# Substitutions in a minibinder against a winged helix-turn-helix regulator

The target was a winged helix-turn-helix transcriptional regulator from Nitrospirota.

Target sequence: MIRSIGKRIELLRVIAHPIRMRILHELLRSHQCVNDIVDFLEISQSNVSQHLALLRQAGAVDFLSDGRTKWYYVIDPIIPDIIEVLRRDYYEDLPAPSLPQRKKQEKSTAALRG

Starting binder sequence: GLSEMIGIVERALRRSRDRGERPFLRWLLRELRKARARPTPEAVRRVKDKTRALAQHLRWMPSANNRATGRALLAVLNQ

Modelled complex:
């Protein structure tokens, strides 16, 4: 499905945010409901819900409901492509269990190291 | 068709080790079965559209079982 350039630009604007990229990365790994994302990111449920609403409005994600729980999934194929580009040599802060650690991260990003 | 996709989802549920995809698979199985029972053109189109979206999501997940399931569902949908 081809999307208009205007919708593409809006999607890029919305996902260009550290928390929203982390949410998208986690949805592609294993954590699909709001409570799972809240537990992983350690931010408030209202903040996670606001970010998910923005992602849905931009066409990045959608959800299924069983009446009590919303289970989110990624719908735009550009998102896994962008995550892959950002995981190469350019994006060291994105949480990934297999990424090598660097000396700078030991000094400046102690949370990323554990 | 629908019966083939139902079989794919049933096998994926039996093989699933990751709890994250199971709610999608259960929801999809229920919707596929409903459409098979009452196969109006609109019901079939709606469930095929949702199956395509979820299959694409599964293809992007790290588990080989999820990627194979997504690929198999898309293969049926693209026939």
């Amino acid at each position: 499905m081809i999307r208009s350039i205007g919708k593409r630009i809006e999607l890029l604007r919305v996902i260009a945010h550290p928390i929203r990229m982390r949410i998208l990365h986690e949805l592609l790994r294993s954590h699909q409901c709001v409570n799972d994302i809240v537990d992983f990111l350690e931010i408030s449920q209202s903040n996670v819900s606001q970010h998910l609403a923005l992602l849905r409005q931009a066409g990045a994600v959608d959800f299924l409901s069983d009446g009590r729980t919303k289970w989110y999934y990624v719908i735009d194929p550009i998102i896994p492509d962008i995550i892959e580009v950002l995981r190469r040599d350019y994006y060291e802060d994105l949480p990934a269990p297999s990424l090598p650690q660097r000396k700078k991260q030991e000094k400046s990003t102690a949370a990323l190291r554990g | 068709g629908l019966s083939e996709m139902i079989g794919i989802v049933e096998r994926a549920l039996r093989r699933s080790r990751d709890r994250g995809e199971r709610p999608f698979l259960r929801w999809l199985l229920r919707e596929l079965r409903k459409a098979r029972a009452r196969p109006t053109p609109e019901a079939v189109r709606r469930v095929k559209d949702k199956t395509r979206a979820l299959a694409q999501h599964l293809r992007w997940m790290p588990s080989a079982n999820n990627r194979a399931t997504g690929r198999a569902l898309l293969a049926v949908l693209n026939q």

All structures and binding outcomes described here were computed rather than measured.

## 1. W to I at position 60

Substituting W to I at position 60 was predicted to lower binding sharply. From the binder's third helix, W60 had rested against target L28, V74, I75, D76, P77 and P80, whereas the variant could not be placed reliably. Isoleucine was probably too small to cover this broad, mostly nonpolar patch.

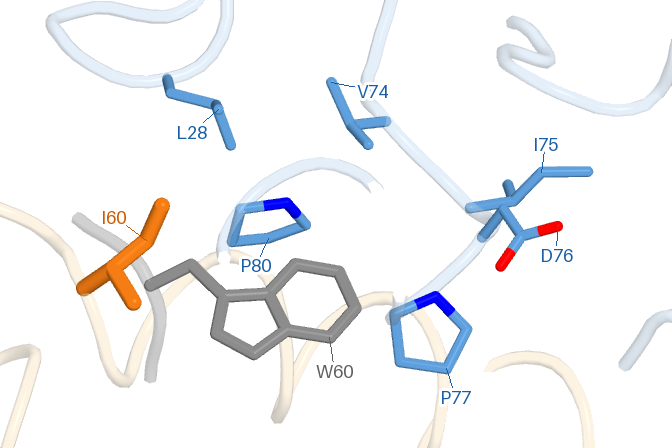
W to I at binder position 60, with the old side chain gray, the new one orange, and target L28, V74, I75, D76, P77 and P80 blue. Here and below, any dashes link polar atoms that lie close in one sampled model; some don't hold up in repeat predictions, and the text doesn't count them.

## 2. K to D at position 50

K to D at position 50 appeared highly detrimental to predicted binding. Binder K50, in helix 3, had hydrogen-bonded to target Y73, and with aspartate no dependable complex emerged. The shorter, negative side chain may have fallen short of that tyrosine and repelled nearby target D62.

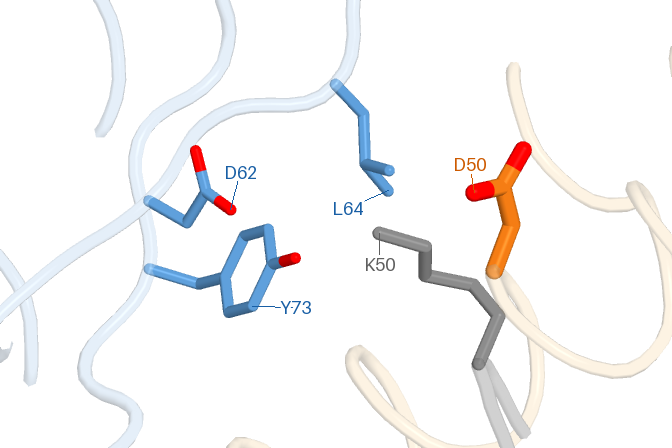
K to D at binder position 50, with target D62, L64 and Y73.

## 3. F to K at position 24

Introducing F to K at position 24 greatly decreased the binder's computed affinity. In helix 2, binder F24 had lain against target strand residues L64, W71, Y72 and Y73. Lysine left the binding mode uncertain, plausibly because burying a charge against this nonpolar surface is costly.

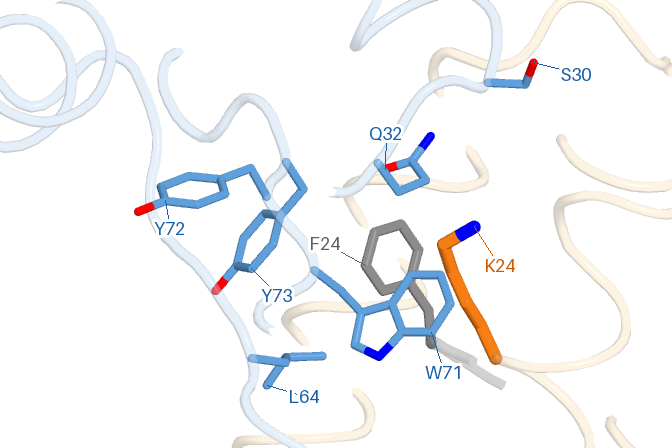
F to K at binder position 24, with target L64, W71, Y72 and Y73.

## 4. H to V at position 57

In short, the prediction for H to V at position 57 was far worse. Binder H57, in helix 3, had hydrogen-bonded to the target backbone at L27 and V74 and packed against target L28, Y73 and V74. The variant lacked a reliable placement, perhaps because valine offers neither a ring nor a polar group.

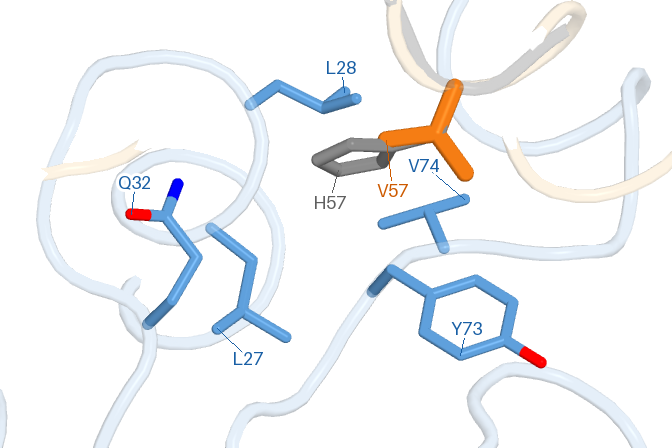
H to V at binder position 57, overlaid on the earlier design's pose, with target L27, L28, Y73 and V74.

## 5. Q to M at position 56

Substituting Q to M at position 56 was predicted to leave binding about the same. Binder Q56, in helix 3, had only grazed target I75, and methionine made no lasting contact, suggesting a peripheral position. The substitution was not kept.

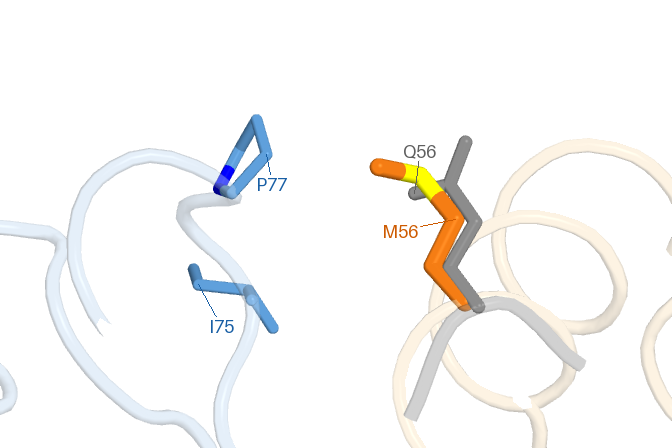
Q to M at binder position 56, with target I75 and P77.

## 6. W to E at position 60

W to E at position 60 appeared severely detrimental to modelled binding. No credible arrangement replaced the tryptophan's packing against target L28, V74 and their neighbours. Glutamate might have repelled target D76, but uncharged isoleucine had also fared badly, so loss of the large ring was the simpler explanation.

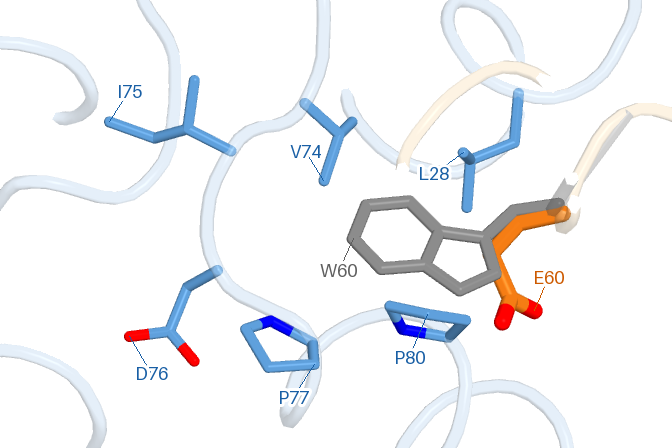
W to E at binder position 60, overlaid on the earlier design's pose, with target L28, V74, D76 and P77.

## 7. G to N at position 20 and Q to W at position 56

Introducing G to N at position 20 with Q to W at position 56 greatly decreased computed affinity. Binder G20, in helix 2, had lacked a stable contact, and binder Q56 had merely brushed target I75, yet the variant could not be positioned with confidence. The contacts neither explained the loss nor singled out either substitution.

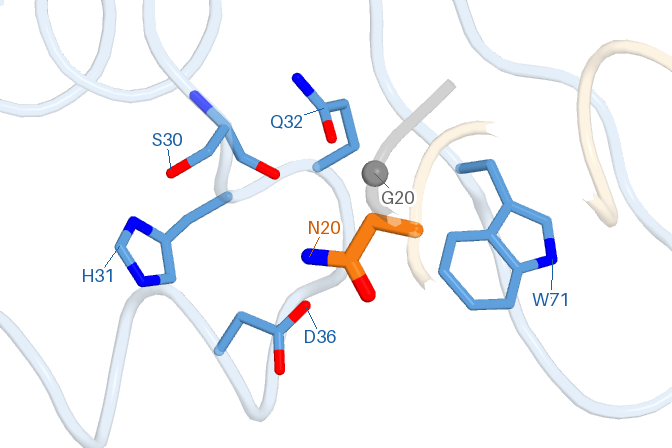
G to N at binder position 20, overlaid on the earlier design's pose, with target S30, H31, Q32 and W71.

## 8. H to Y at position 57

In a word, the prediction for H to Y at position 57 was better. Tyrosine kept the histidine's packing and its hydrogen bond to the backbone of target L27, gave up the bond to target V74, and reached target H31. Elsewhere, binder N66 gained a hydrogen bond to that histidine, while target D66 gained packing from binder P23 and a salt bridge with binder R26. The longer aromatic side chain may have seated the helices more favorably. This variant became the best design so far.

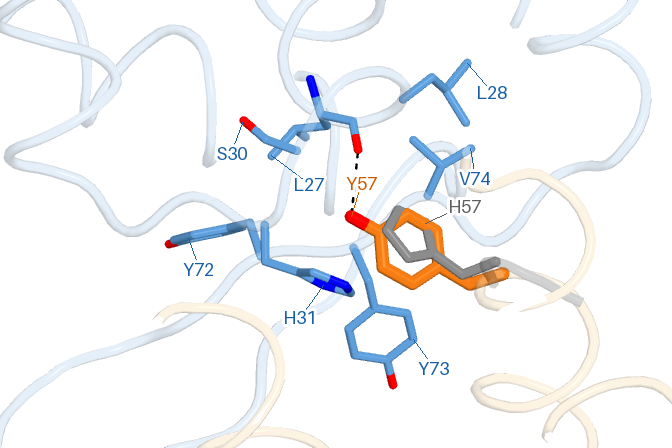
H to Y at binder position 57, with target L27, L28, H31, Y73 and V74.

## 9. L to I at position 54

Substituting L to I at position 54 was predicted to raise binding. Binder L54, in helix 3, had touched target L64 and Y73. Isoleucine touched only the latter, and binder R26 lost its salt bridge with target D66. These losses did not explain the improvement. The substitution was carried forward alongside binder Y57.

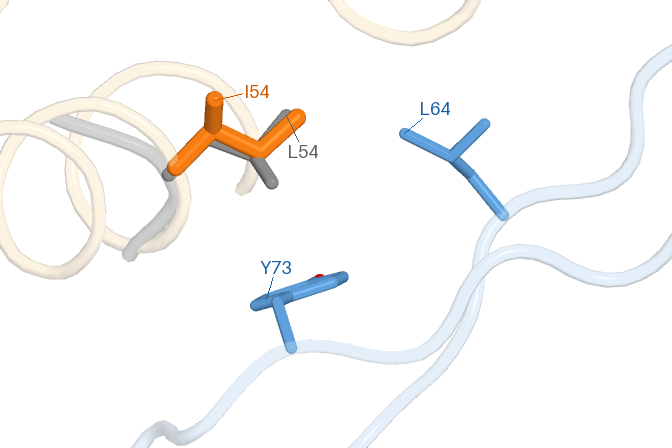
L to I at binder position 54, with target L64 and Y73.

## 10. M to R at position 61

M to R at position 61 appeared detrimental to predicted binding. In the loop after helix 3, binder M61 had packed against target L28, S30 and H31. Arginine retained the leucine contact and hydrogen-bonded to the backbone of target L27, but the binder shifted and its N66 lost the bond to target H31. Methionine's flexible, nonpolar chain seemed the better fit.

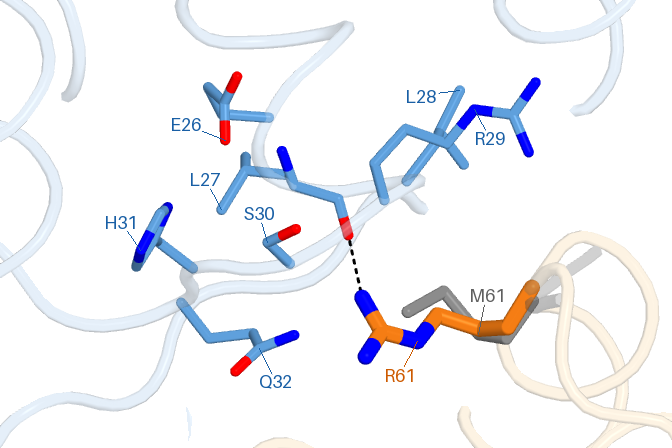
M to R at binder position 61, with target L27, L28, S30 and H31.

## 11. G to I at position 20

Introducing G to I at position 20 decreased the binder's computed affinity. Glycine had skimmed target H31 and W71, whereas isoleucine packed against target S30. Binder M61 lost that serine, and binder F24 and I54 changed partners, suggesting that the added bulk disturbed existing packing.

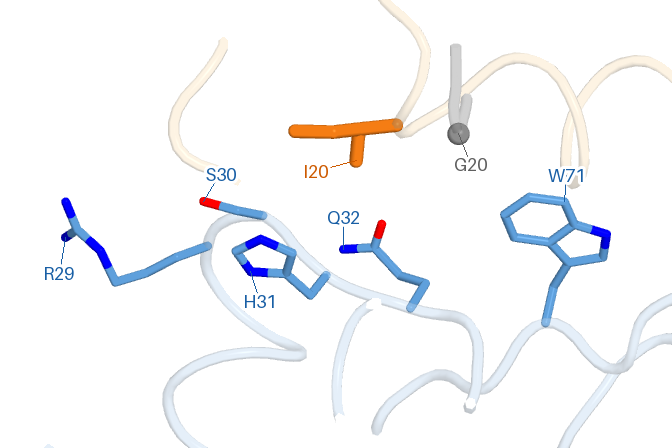
G to I at binder position 20, with target S30, H31 and W71.

## 12. E to G at position 21 and Y to S at position 57

Taken together, E to G at position 21 and Y to S at position 57 gave a far worse prediction. Binder position 21, in helix 2, grazed target H31 before and after. Serine hydrogen-bonded to that histidine and still touched target Y73, but lost the bond to target L27 and the packing on target L28 and V74. Removing the ring was a plausible cause, although glycine could also have loosened its helix.

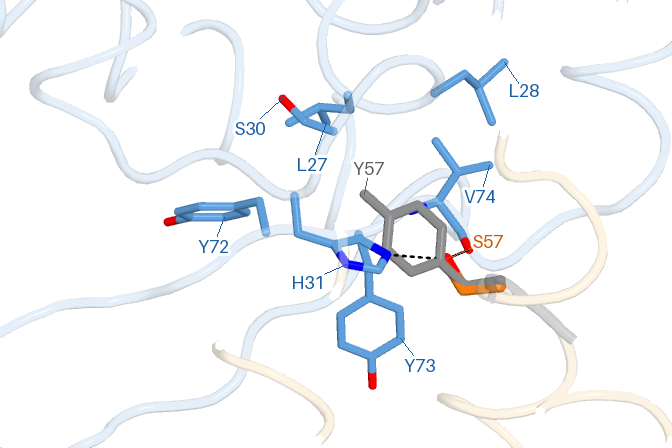
Y to S at binder position 57, with target L27, L28, H31, Y73 and V74.

## 13. Y to R at position 57

Substituting Y to R at position 57 was predicted to lower binding steeply. Tyrosine had spanned target L28, H31, Y73 and V74, whereas arginine yielded no trustworthy complex. Length and hydrogen-bonding capacity were apparently insufficient without the aromatic ring shared by histidine and tyrosine.

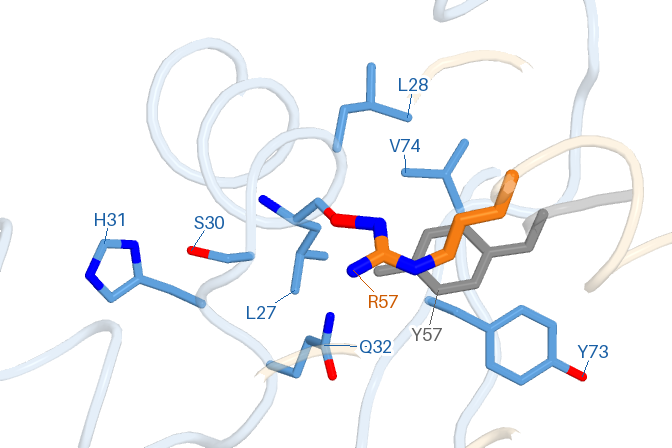
Y to R at binder position 57, with target L27, L28, H31, Y73 and V74.

## 14. P to F at position 23 and K to A at position 48

P to F at position 23, combined with K to A at position 48, appeared beneficial to predicted binding. In helix 2, phenylalanine kept the proline's contacts with target D66 and W71 and added target L64 and S65. Binder position 48, in helix 3, made no persistent contact in either form. Binder R19 and I54 gained packing on target W71 and L64, respectively, and binder W27 hydrogen-bonded to the backbone of target S65.

Broader coverage of the target's strands may have helped, as may alanine's preference for helices, but the effects were not separated. Both substitutions entered the best design so far.

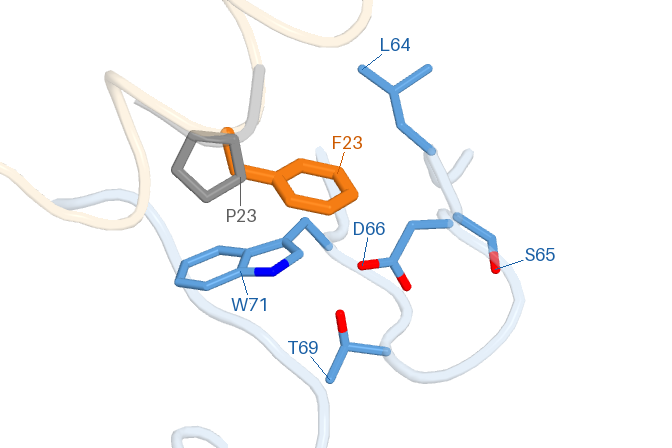
P to F at binder position 23, with target L64, S65, D66 and W71.

## 15. E to D at position 21

Introducing E to D at position 21 decreased computed affinity. Glutamate had scarcely reached target H31, whereas aspartate packed against it and formed a hydrogen bond. Binder N66 lost its own bond to that histidine, so the new interaction may have displaced a more useful one.

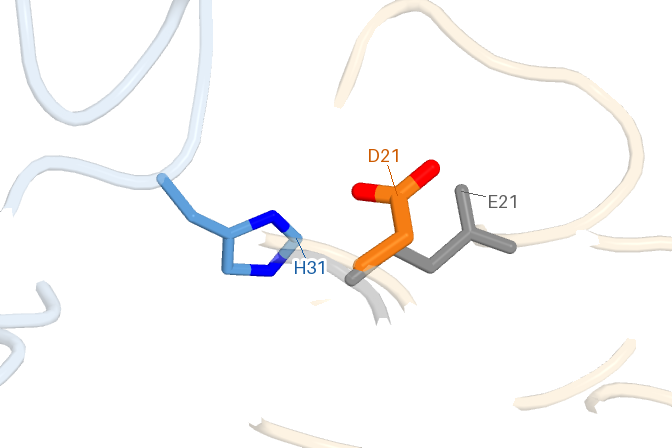
E to D at binder position 21, with target H31.

## 16. F to W at position 23

In a word, the predicted effect of F to W at position 23 was neutral. Both rings covered target L64, S65, D66 and W71, suggesting that the site had room for tryptophan but nothing further to offer it. Phenylalanine was retained.

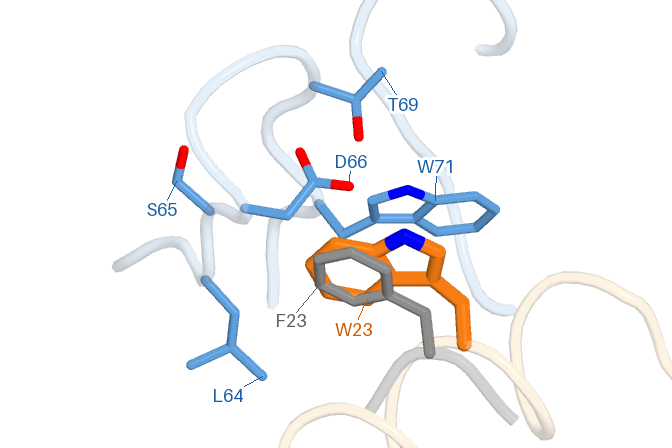
F to W at binder position 23, with target L64, S65, D66 and W71.

## 17. M to R at position 61

Substituting M to R at position 61, now in a binder carrying F23 and A48, was predicted to lower binding. Arginine hydrogen-bonded to the target backbone at L27 and S30 but lost methionine's packing on target H31, and binder W27 lost its bond to target S65. The added polar contacts apparently did not repay the disruption.

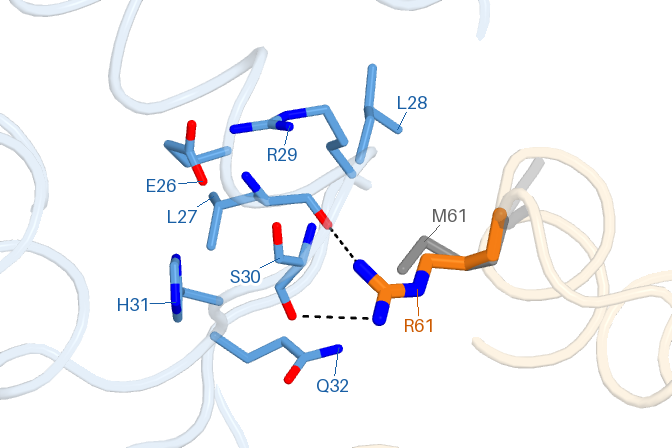
M to R at binder position 61, with target L27, L28, S30 and H31.

## 18. F to N at position 23

F to N at position 23 appeared detrimental to modelled binding. Of the phenylalanine's partners, asparagine retained only target W71. Binder R19 lost its packing on that tryptophan, binder W27 its backbone hydrogen bond, and binder K50 a salt bridge with target D62. Given the neutral result for tryptophan, the position seemed to prefer a broad aromatic face.

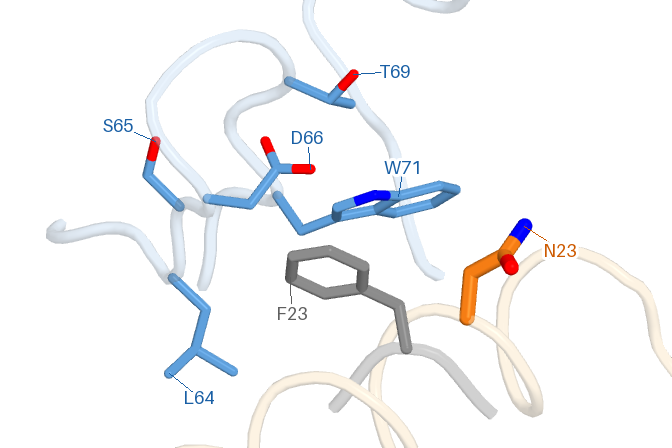
F to N at binder position 23, with target L64, S65, D66 and W71.

## 19. W to T at position 27 and N to T at position 66

Introducing W to T at position 27 with N to T at position 66 decreased computed affinity. Binder T27, in helix 2, still touched target L64 but lacked the tryptophan's bond to target S65. Binder T66, in helix 4, no longer reached target H31, and binder K50 lost its salt bridge. Threonine may have been too short at either site, and the pair was not kept.

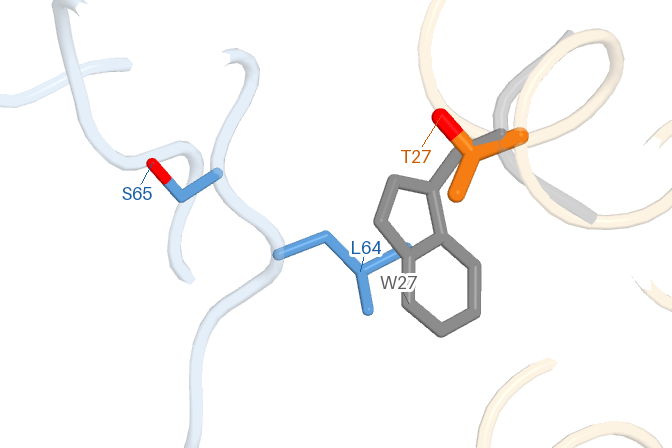
W to T at binder position 27, with target L64 and S65.

## The best design and the target's preferences

The best design overall had the sequence: GLSEMIGIVERALRRSRDRGERFFLRWLLRELRKARARPTPEAVRRVADKTRAIAQYLRWMPSANNRATGRALLAVLNQ

It carried P to F at position 23, K to A at position 48, L to I at position 54 and H to Y at position 57. Its predicted binding was far better than that of the starting design, and its interface was modelled with confidence.

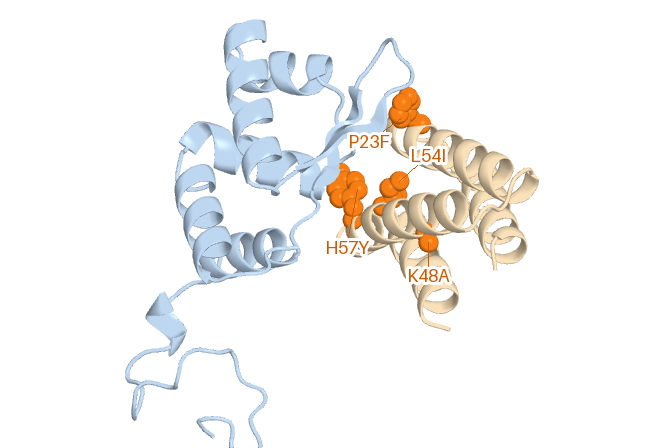
The final complex, with the target pale blue, the binder pale orange and the side chains that differ from the start as orange spheres.

The predictions favored aromatic binder side chains over two adjoining target surfaces. Against the strands bearing target L64, W71 and Y73, they preferred phenylalanine at binder position 24 and phenylalanine or tryptophan at 23, supported by isoleucine at 54 and by a lysine at 50 that reached target D62 and Y73. Around target L28 and V74, they preferred tyrosine at binder position 57, tryptophan at 60 and methionine at 61. Binder W27 and N66 supplied hydrogen bonds, although their separate contributions remained unresolved.

The predictions disfavored replacing the binder's interface rings with small or charged side chains, reversing the charge at position 50, and placing arginine at 61, isoleucine at 20 or aspartate at 21. A new hydrogen bond did not guarantee better predicted binding, particularly when existing contacts with target H31 were lost along the way.